# Fitting a minibinder to the small subunit of exodeoxyribonuclease 7

How does a small protein hold on to helices lined with leucine, isoleucine and phenylalanine, yet flanked by charged residues? It must cover the oily side chains without stranding a charge away from water. That is the problem posed by the exodeoxyribonuclease 7 small subunit from Cyanobacteriota, here faced by a 76-residue binder with two helices joined by a loop.

The target: MPRAKKSADNWNYETSVEQVEAIITDLETGDLPLADIFEQFEKAVTELKKCDNFLQDKQQQAQLLIETLIPESDEQVS

The starting binder: DDEDKELEEEDDKRERLEKLLDLMKVIEENKKDIKEYIEILMMILMKIGEIGPEDDDGFLELAEKLLELLDDEDDD

The two are predicted to dock like this:
């Protein structure tokens, strides 16, 4: 398992969630040194912020598509 | 015949709308999951803060960052 290889370009929502879940599991087990706990917390916060941004972006895209399918005459009358 | 075609087109629009509404529901469920992860992390952080030094500003900063993520989800 190559540890030095970073996937610098392609962030992935599902992989990010898996990382957060693994971090939570490790933190709940309580076997980590204090320095590793801080590192894992910062990683989890970073990934959760990325997840939140991704979901907001997808929500906006879906909303725009929904608006395309809704009849204009009903929405525009008000 | 033409009416059957028109009804089939309305079914297609309805089906696509239903899939988009289902997607919106999945997005909302995932946003809830993200909030749950934030809350779990905050609970763990507070537990660690009880054991650590009394004036541990590093843990408080992380807690504030987690709280900011929850507030961003409440975008009214």
């Amino acid at each position: 398992m190559p540890r030095a290889k970073k996937s610098a370009d392609n962030w992935n929502y599902e992989t990010s969630v898996e990382q957060v879940e693994a971090i939570i599991t490790d933190l709940e087990t309580g076997d980590l040194p204090l320095a590793d706990i801080f590192e894992q917390f910062e990683k989890a916060v970073t990934e959760l912020k990325k997840c939140d941004n991704f979901l907001q972006d997808k929500q906006q895209q879906a909303q725009l598509l929904i608006e395309t399918l809704i009849p204009e005459s009903d929405e525009q009358v008000s | 015949d033409d009416e059957d075609k028109e009804l089939e087109e309305e079914d297609d629009k309805r089906e696509r709308l239903e899939k988009l509404l289902d997607l919106m529901k999945v997005i909302e469920e995932n946003k809830k999951d993200i909030k749950e992860y934030i809350e779990i992390l905050m609970m763990i952080l507070m537990k660690i803060g009880e054991i650590g030094p009394e004036d541990d500003d590093g843990f408080l900063e992380l807690a504030e960052k987690l709280l900011e993520l929850l507030d961003d989800e409440d975008d009214d």

Every structure and binding effect here is predicted by computation, not measured. Each mutant is made from the running best and compared with it, and all changes are in the binder.

## The aromatic patch and the loop

What happens when K13R, N30E, L45N and L62I arrive together? Computed binding goes up, and this mutant becomes the running best. In the first helix, R13 settles against the target's L69, which lysine only grazed, while E30 stays on the target's Y13 and L55 without asparagine's hydrogen bond. N45 still meets the target's F41, and I62, in the second helix, keeps the target's F38 and F41. No single change can claim the gain.

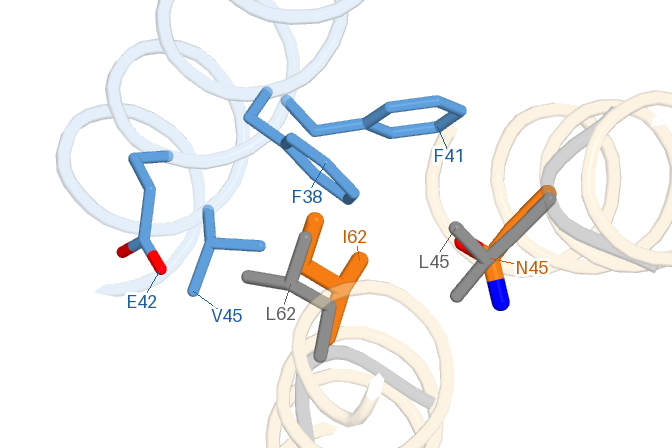
L62I and L45N near the target's F38 and F41, with old side chains gray, new ones orange and target residues blue. These views use one predicted model apiece and draw its polar contacts as dashes; the text follows the consensus of the predictions, so the two can differ.

And if we add I48V and G52Y? Computed binding rises again, so both are carried forward. The smaller V48 keeps the target's I37 but lets go of its F41. In the loop, Y52 lays a ring on the target's L34 where glycine had no lasting contact, plausibly covering more hydrophobic surface.

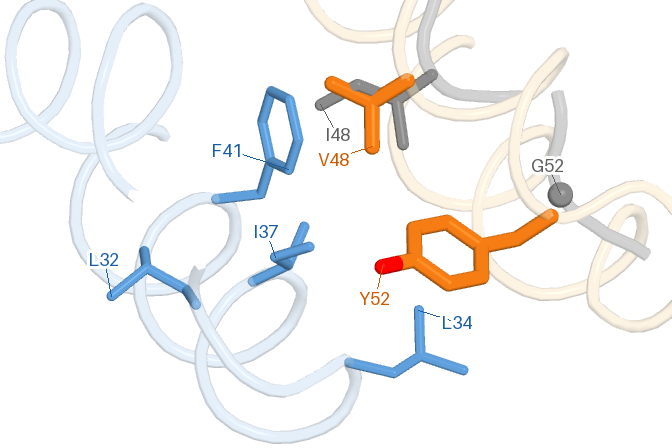
I48V and G52Y with the target's L34, I37 and F41.

## Along both helices

What do L17S, L20F, Y52W and L66K do? They send computed binding sharply down, leaving no reliable model of the complex. The binder's L17 and L20 had covered the target's surface around I66, and the binder's L66 had rested on the target's V45. A small polar serine and a charged lysine probably suit such oily spots poorly, though the two larger rings may also contribute.

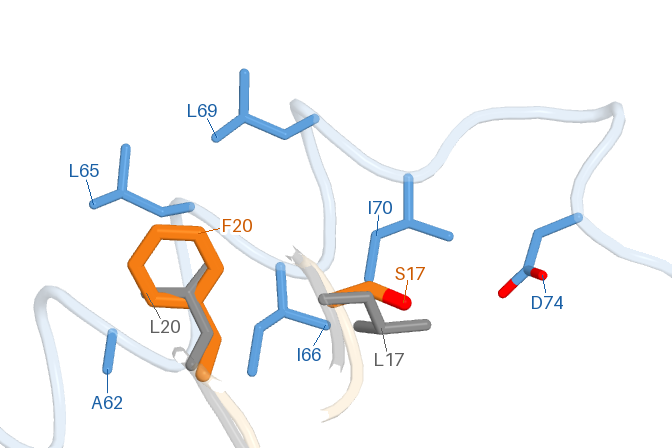
L20F and L17S near the target's A62, L65, I66 and I70.

How about D22M, K31R, L69I and E73L? Computed binding goes up, and all four join the running best. Near the end of the second helix, I69 adds the target's L48 and D52 to the V45 and K49 that leucine touched. L73 now leans on the target's D52, and losing glutamate may ease repulsion there. R31 keeps the target's L55 but lacks lysine's hydrogen bond to Q59, and M22 makes no stable contact.

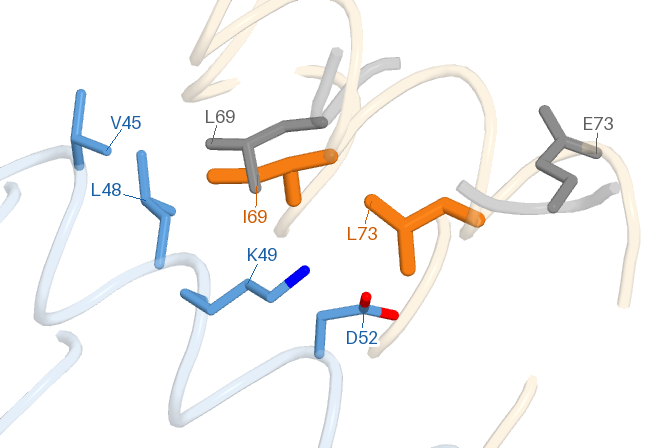
L69I and E73L with the target's V45, L48, K49 and D52.

What follows from I40R, N45H, D55S and D72S? Computed binding falls steeply. Yet R40 forms salt bridges with the target's E21 and E28, and S72 replaces a like-charge encounter with hydrogen bonds to the target's D52 and Q56. H45 stays on the target's F41, while S55 and the binder's F59 both lose the target's L34. New polar bonds may fail to repay the cost of shedding water and hydrophobic contact.

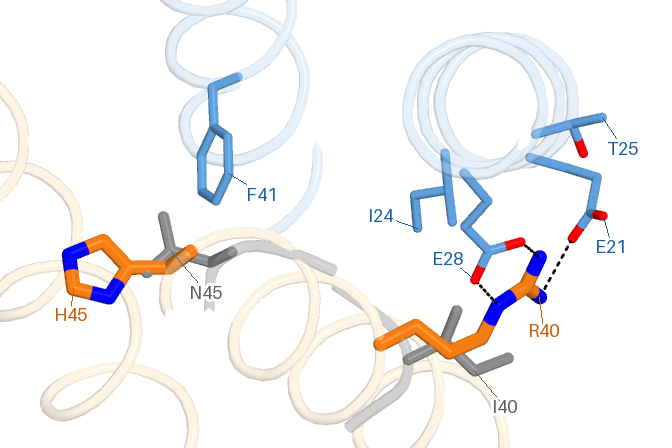
I40R and N45H near the target's E21, I24, E28 and F41.

Suppose we make N45S and I69L? Computed binding goes down. S45 still touches the target's F41, but leucine at 69 holds only the target's L48 and K49, giving up V45 and D52. Isoleucine's branch near the backbone may fit better, although the serine is not ruled out as the cause.

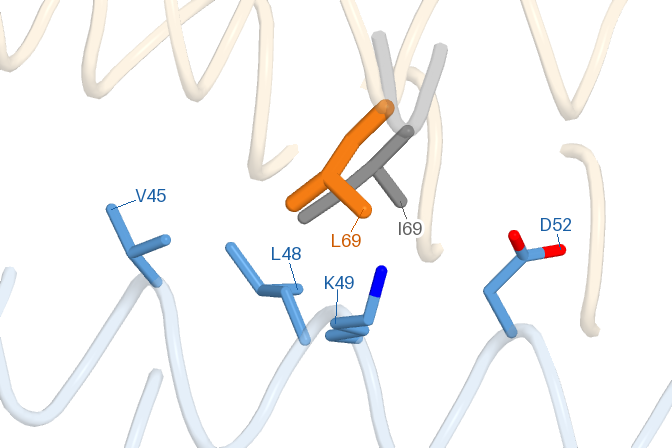
I69L beside the target's V45, L48, K49 and D52.

## The outer faces and the rim

Do E15K and D33Y matter? Computed binding is about the same, and the running best stands. Neither first-helix position holds a steady contact before or after, which likely explains why a reversed charge and a new ring pass unnoticed.

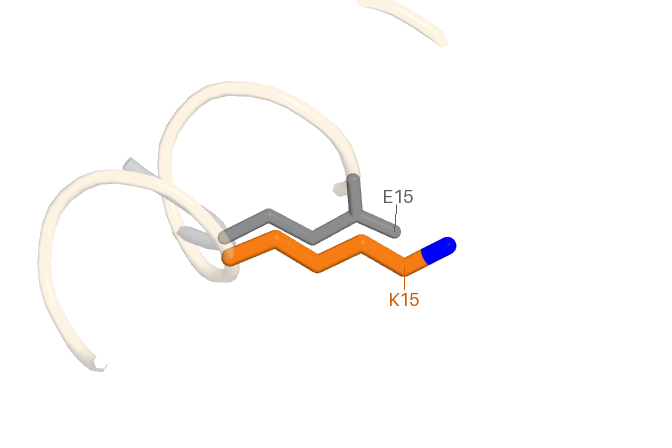
E15K, with no target residue close enough to draw.

What about E28R with K65W? Computed binding holds level, and neither change is kept. R28 loses glutamate's faint touch on the target's Q59. W65 stays on the target's V45 but gives up the salt bridge to its E42, so that ion pair appears dispensable, at least with tryptophan in place.

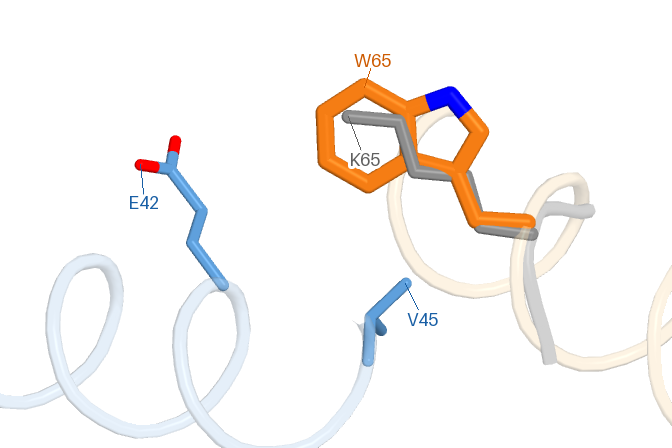
K65W beside the target's E42 and V45.

## The central interface and its neighbours

Where do E28Q and N45F take us? Computed binding drops a long way. Q28 gains a hydrogen bond to the target's Q59, and F45 meets the target's F41 as asparagine did. Elsewhere, the binder's F59 loses the target's I37, and the binder's E61 comes near the target's like-charged E42. Since position 28 has just accepted arginine, suspicion falls on the bulky ring at 45, without proof.

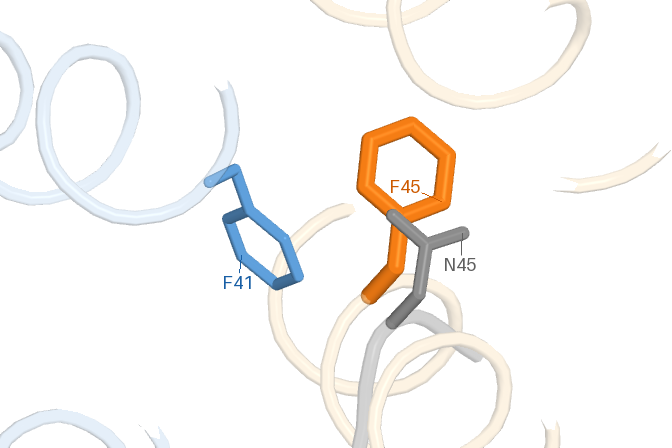
N45F beside the target's F41.

What if one leucine becomes methionine and another valine, in L20M and L66V? Down goes computed binding, and by a lot. M20 keeps the target's L65 and I66 but loses its A62, while the shorter V66 hardly reaches the target's V45. Hydrophobic character alone seems insufficient, with shape and reach counting too.

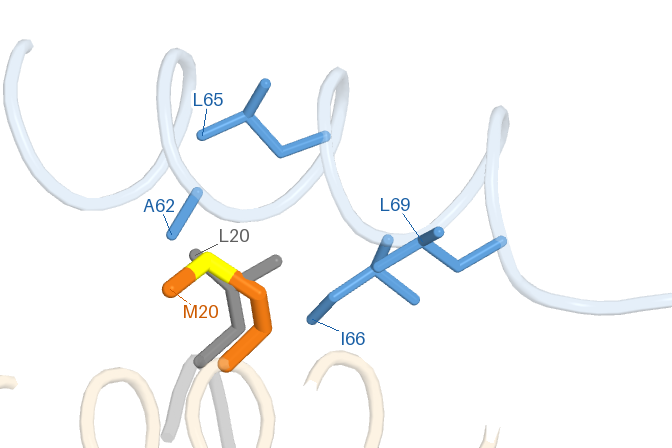
L20M with the target's A62, L65, I66 and L69.

How do L17I, L21F, E30D and Y52L fare? Computed binding declines. I17 shifts from the target's I66 and I70 to its L69, while F21 makes firmer contact with the target's I66. The shorter D30 loses the hydrogen bond to the target's Y13 that E30 makes in the running best, and L52 stays on the target's L34. The lost contacts may outweigh the gain.

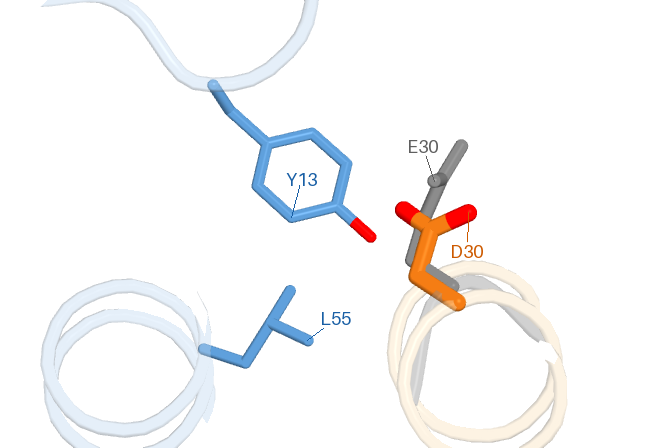
E30D with the target's Y13 and L55.

What comes of shrinking side chains with I38A, L41T, I62N and L66G? Computed binding plunges. A38 scarcely meets the target's L48, and G66 scarcely meets its V45. T41 gives up the target's I24 and A44, and N62 keeps only the target's F41. The binder's R31 gains a salt bridge to the target's D52, but that apparently cannot make up for a hollowed hydrophobic core.

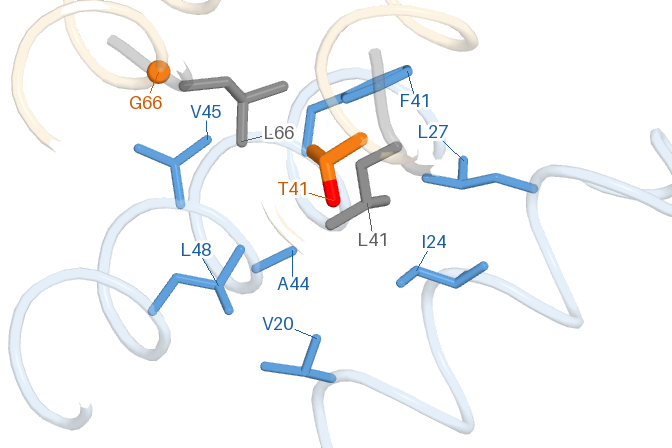
L41T and L66G near the target's I24, F41, A44 and V45.

And the combination L41F, I44M, F59K and D72G? Computed binding goes far down. The binder's F41 keeps leucine's partners and adds the target's L48, but M44 almost leaves the target's F41, and G72 no longer meets its D52. K59 merely brushes the target's F38, where phenylalanine covered L34, I37 and F38. Trading that ring for a charge is a likely cost, though it is not isolated.

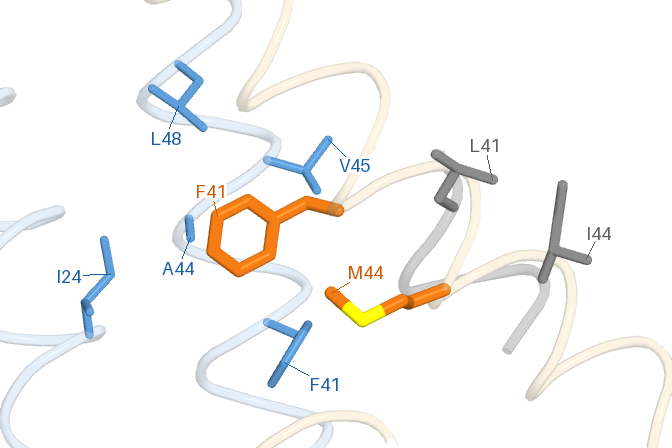
L41F and I44M near the target's I24, F41 and L48, with the old binder laid onto the new pose.

## Across the length of the site

What is the effect of L20F, E28D, G58S and L73F? Computed binding goes down. F20 trades the target's A62 for its L69, and D28 makes no lasting contact. S58 settles on the target's F38, and F73 stays on its D52. Both phenylalanine and methionine at 20 lose the target's A62, which hints that leucine fits best.

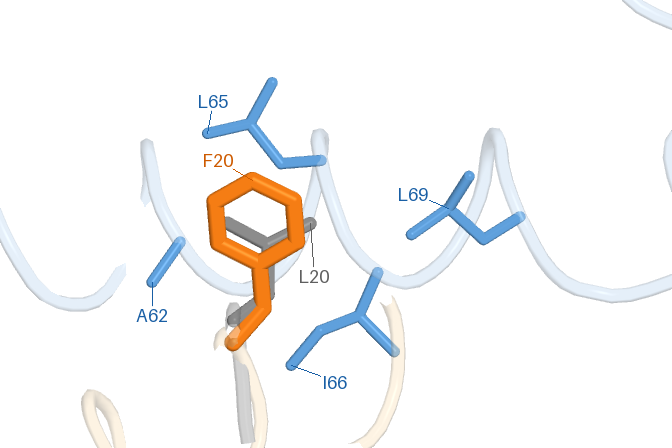
L20F with the target's A62, L65, I66 and L69.

Now take R31V, V48N, G58W and I69R: what happens? Computed binding falls heavily, and the complex cannot be placed with confidence. The binder's R31 had rested on the target's L55, V48 on its I37, and G58 just beside its F38. Arginine at 69 would bring a charge next to the target's V45, L48 and K49. That, a polar group at 48 or crowding at 58 could each be responsible.

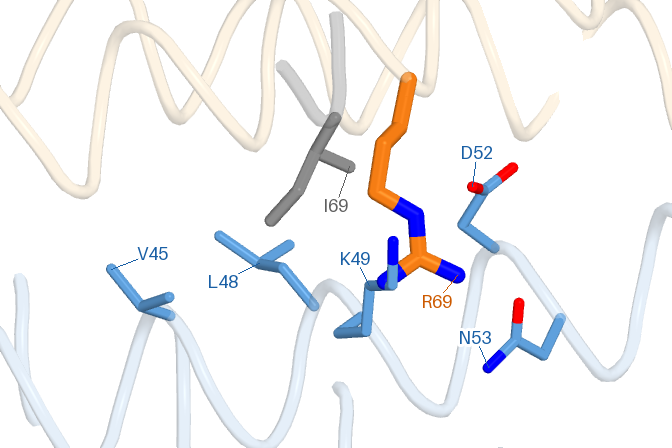
I69R near the target's V45, L48, K49 and D52, with the mutant laid onto the earlier design's pose.

What do we get from I34N and N45D? A large fall in computed binding, again without a trustworthy pose. The binder's I34 had nestled among the target's Y13, L48 and C51, a poor setting for an amide. D45 would put a negative charge against the target's F41. Either could be costly to bury.

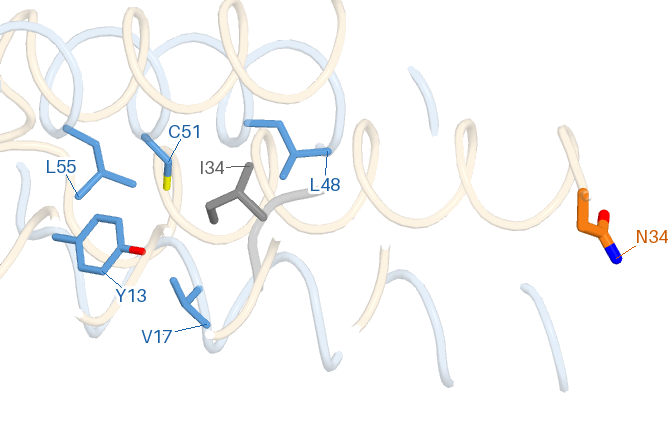
I34N near the target's Y13, L48 and C51, with the mutant laid onto the earlier design's pose.

## What this target wants

The best design overall carries K13R, D22M, N30E, K31R, L45N, I48V, G52Y, L62I, L69I and E73L. Its computed binding is far above that of the start, and its interface is confidently modelled.

Its sequence: DDEDKELEEEDDRRERLEKLLMLMKVIEEERKDIKEYIEILMMINMKVGEIYPEDDDGFLEIAEKLLEILDDLDDD

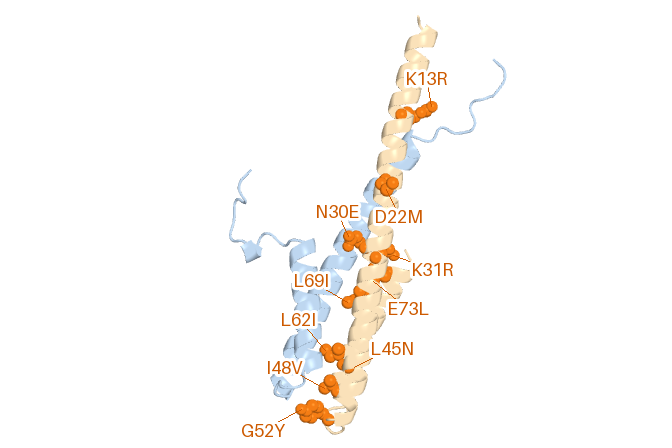
The final complex, with the target pale blue, the binder pale orange and side chains that differ from the start as orange spheres.

The predictions favor a long, closely fitted hydrophobic surface, though grouped changes leave each position's share uncertain. On the first helix, that means leucines at 17 and 20 around the target's I66, isoleucine at 34 against its Y13 and L48, and medium-sized aliphatic residues at 38, 40, 41 and 44 over its I24, F41 and L48. The binder's M24, I27 and Y37 also line the interface but are untested.

Further along, the predictions favor V48, Y52 and F59 over the target's L34, I37 and F38, isoleucine at 62 on its F41, and L66 and I69 on its V45. Polar residues have their places too: E30 hydrogen-bonds to the target's Y13, and asparagine is the favored choice at 45, for reasons the contacts do not reveal. Positions 15, 28, 33 and 65 appear tolerant.

What should we avoid? The predictions argue against shrinking core side chains, putting charges on the oily patches, assuming that a bigger ring fits better, and giving up hydrophobic contact to gain a salt bridge.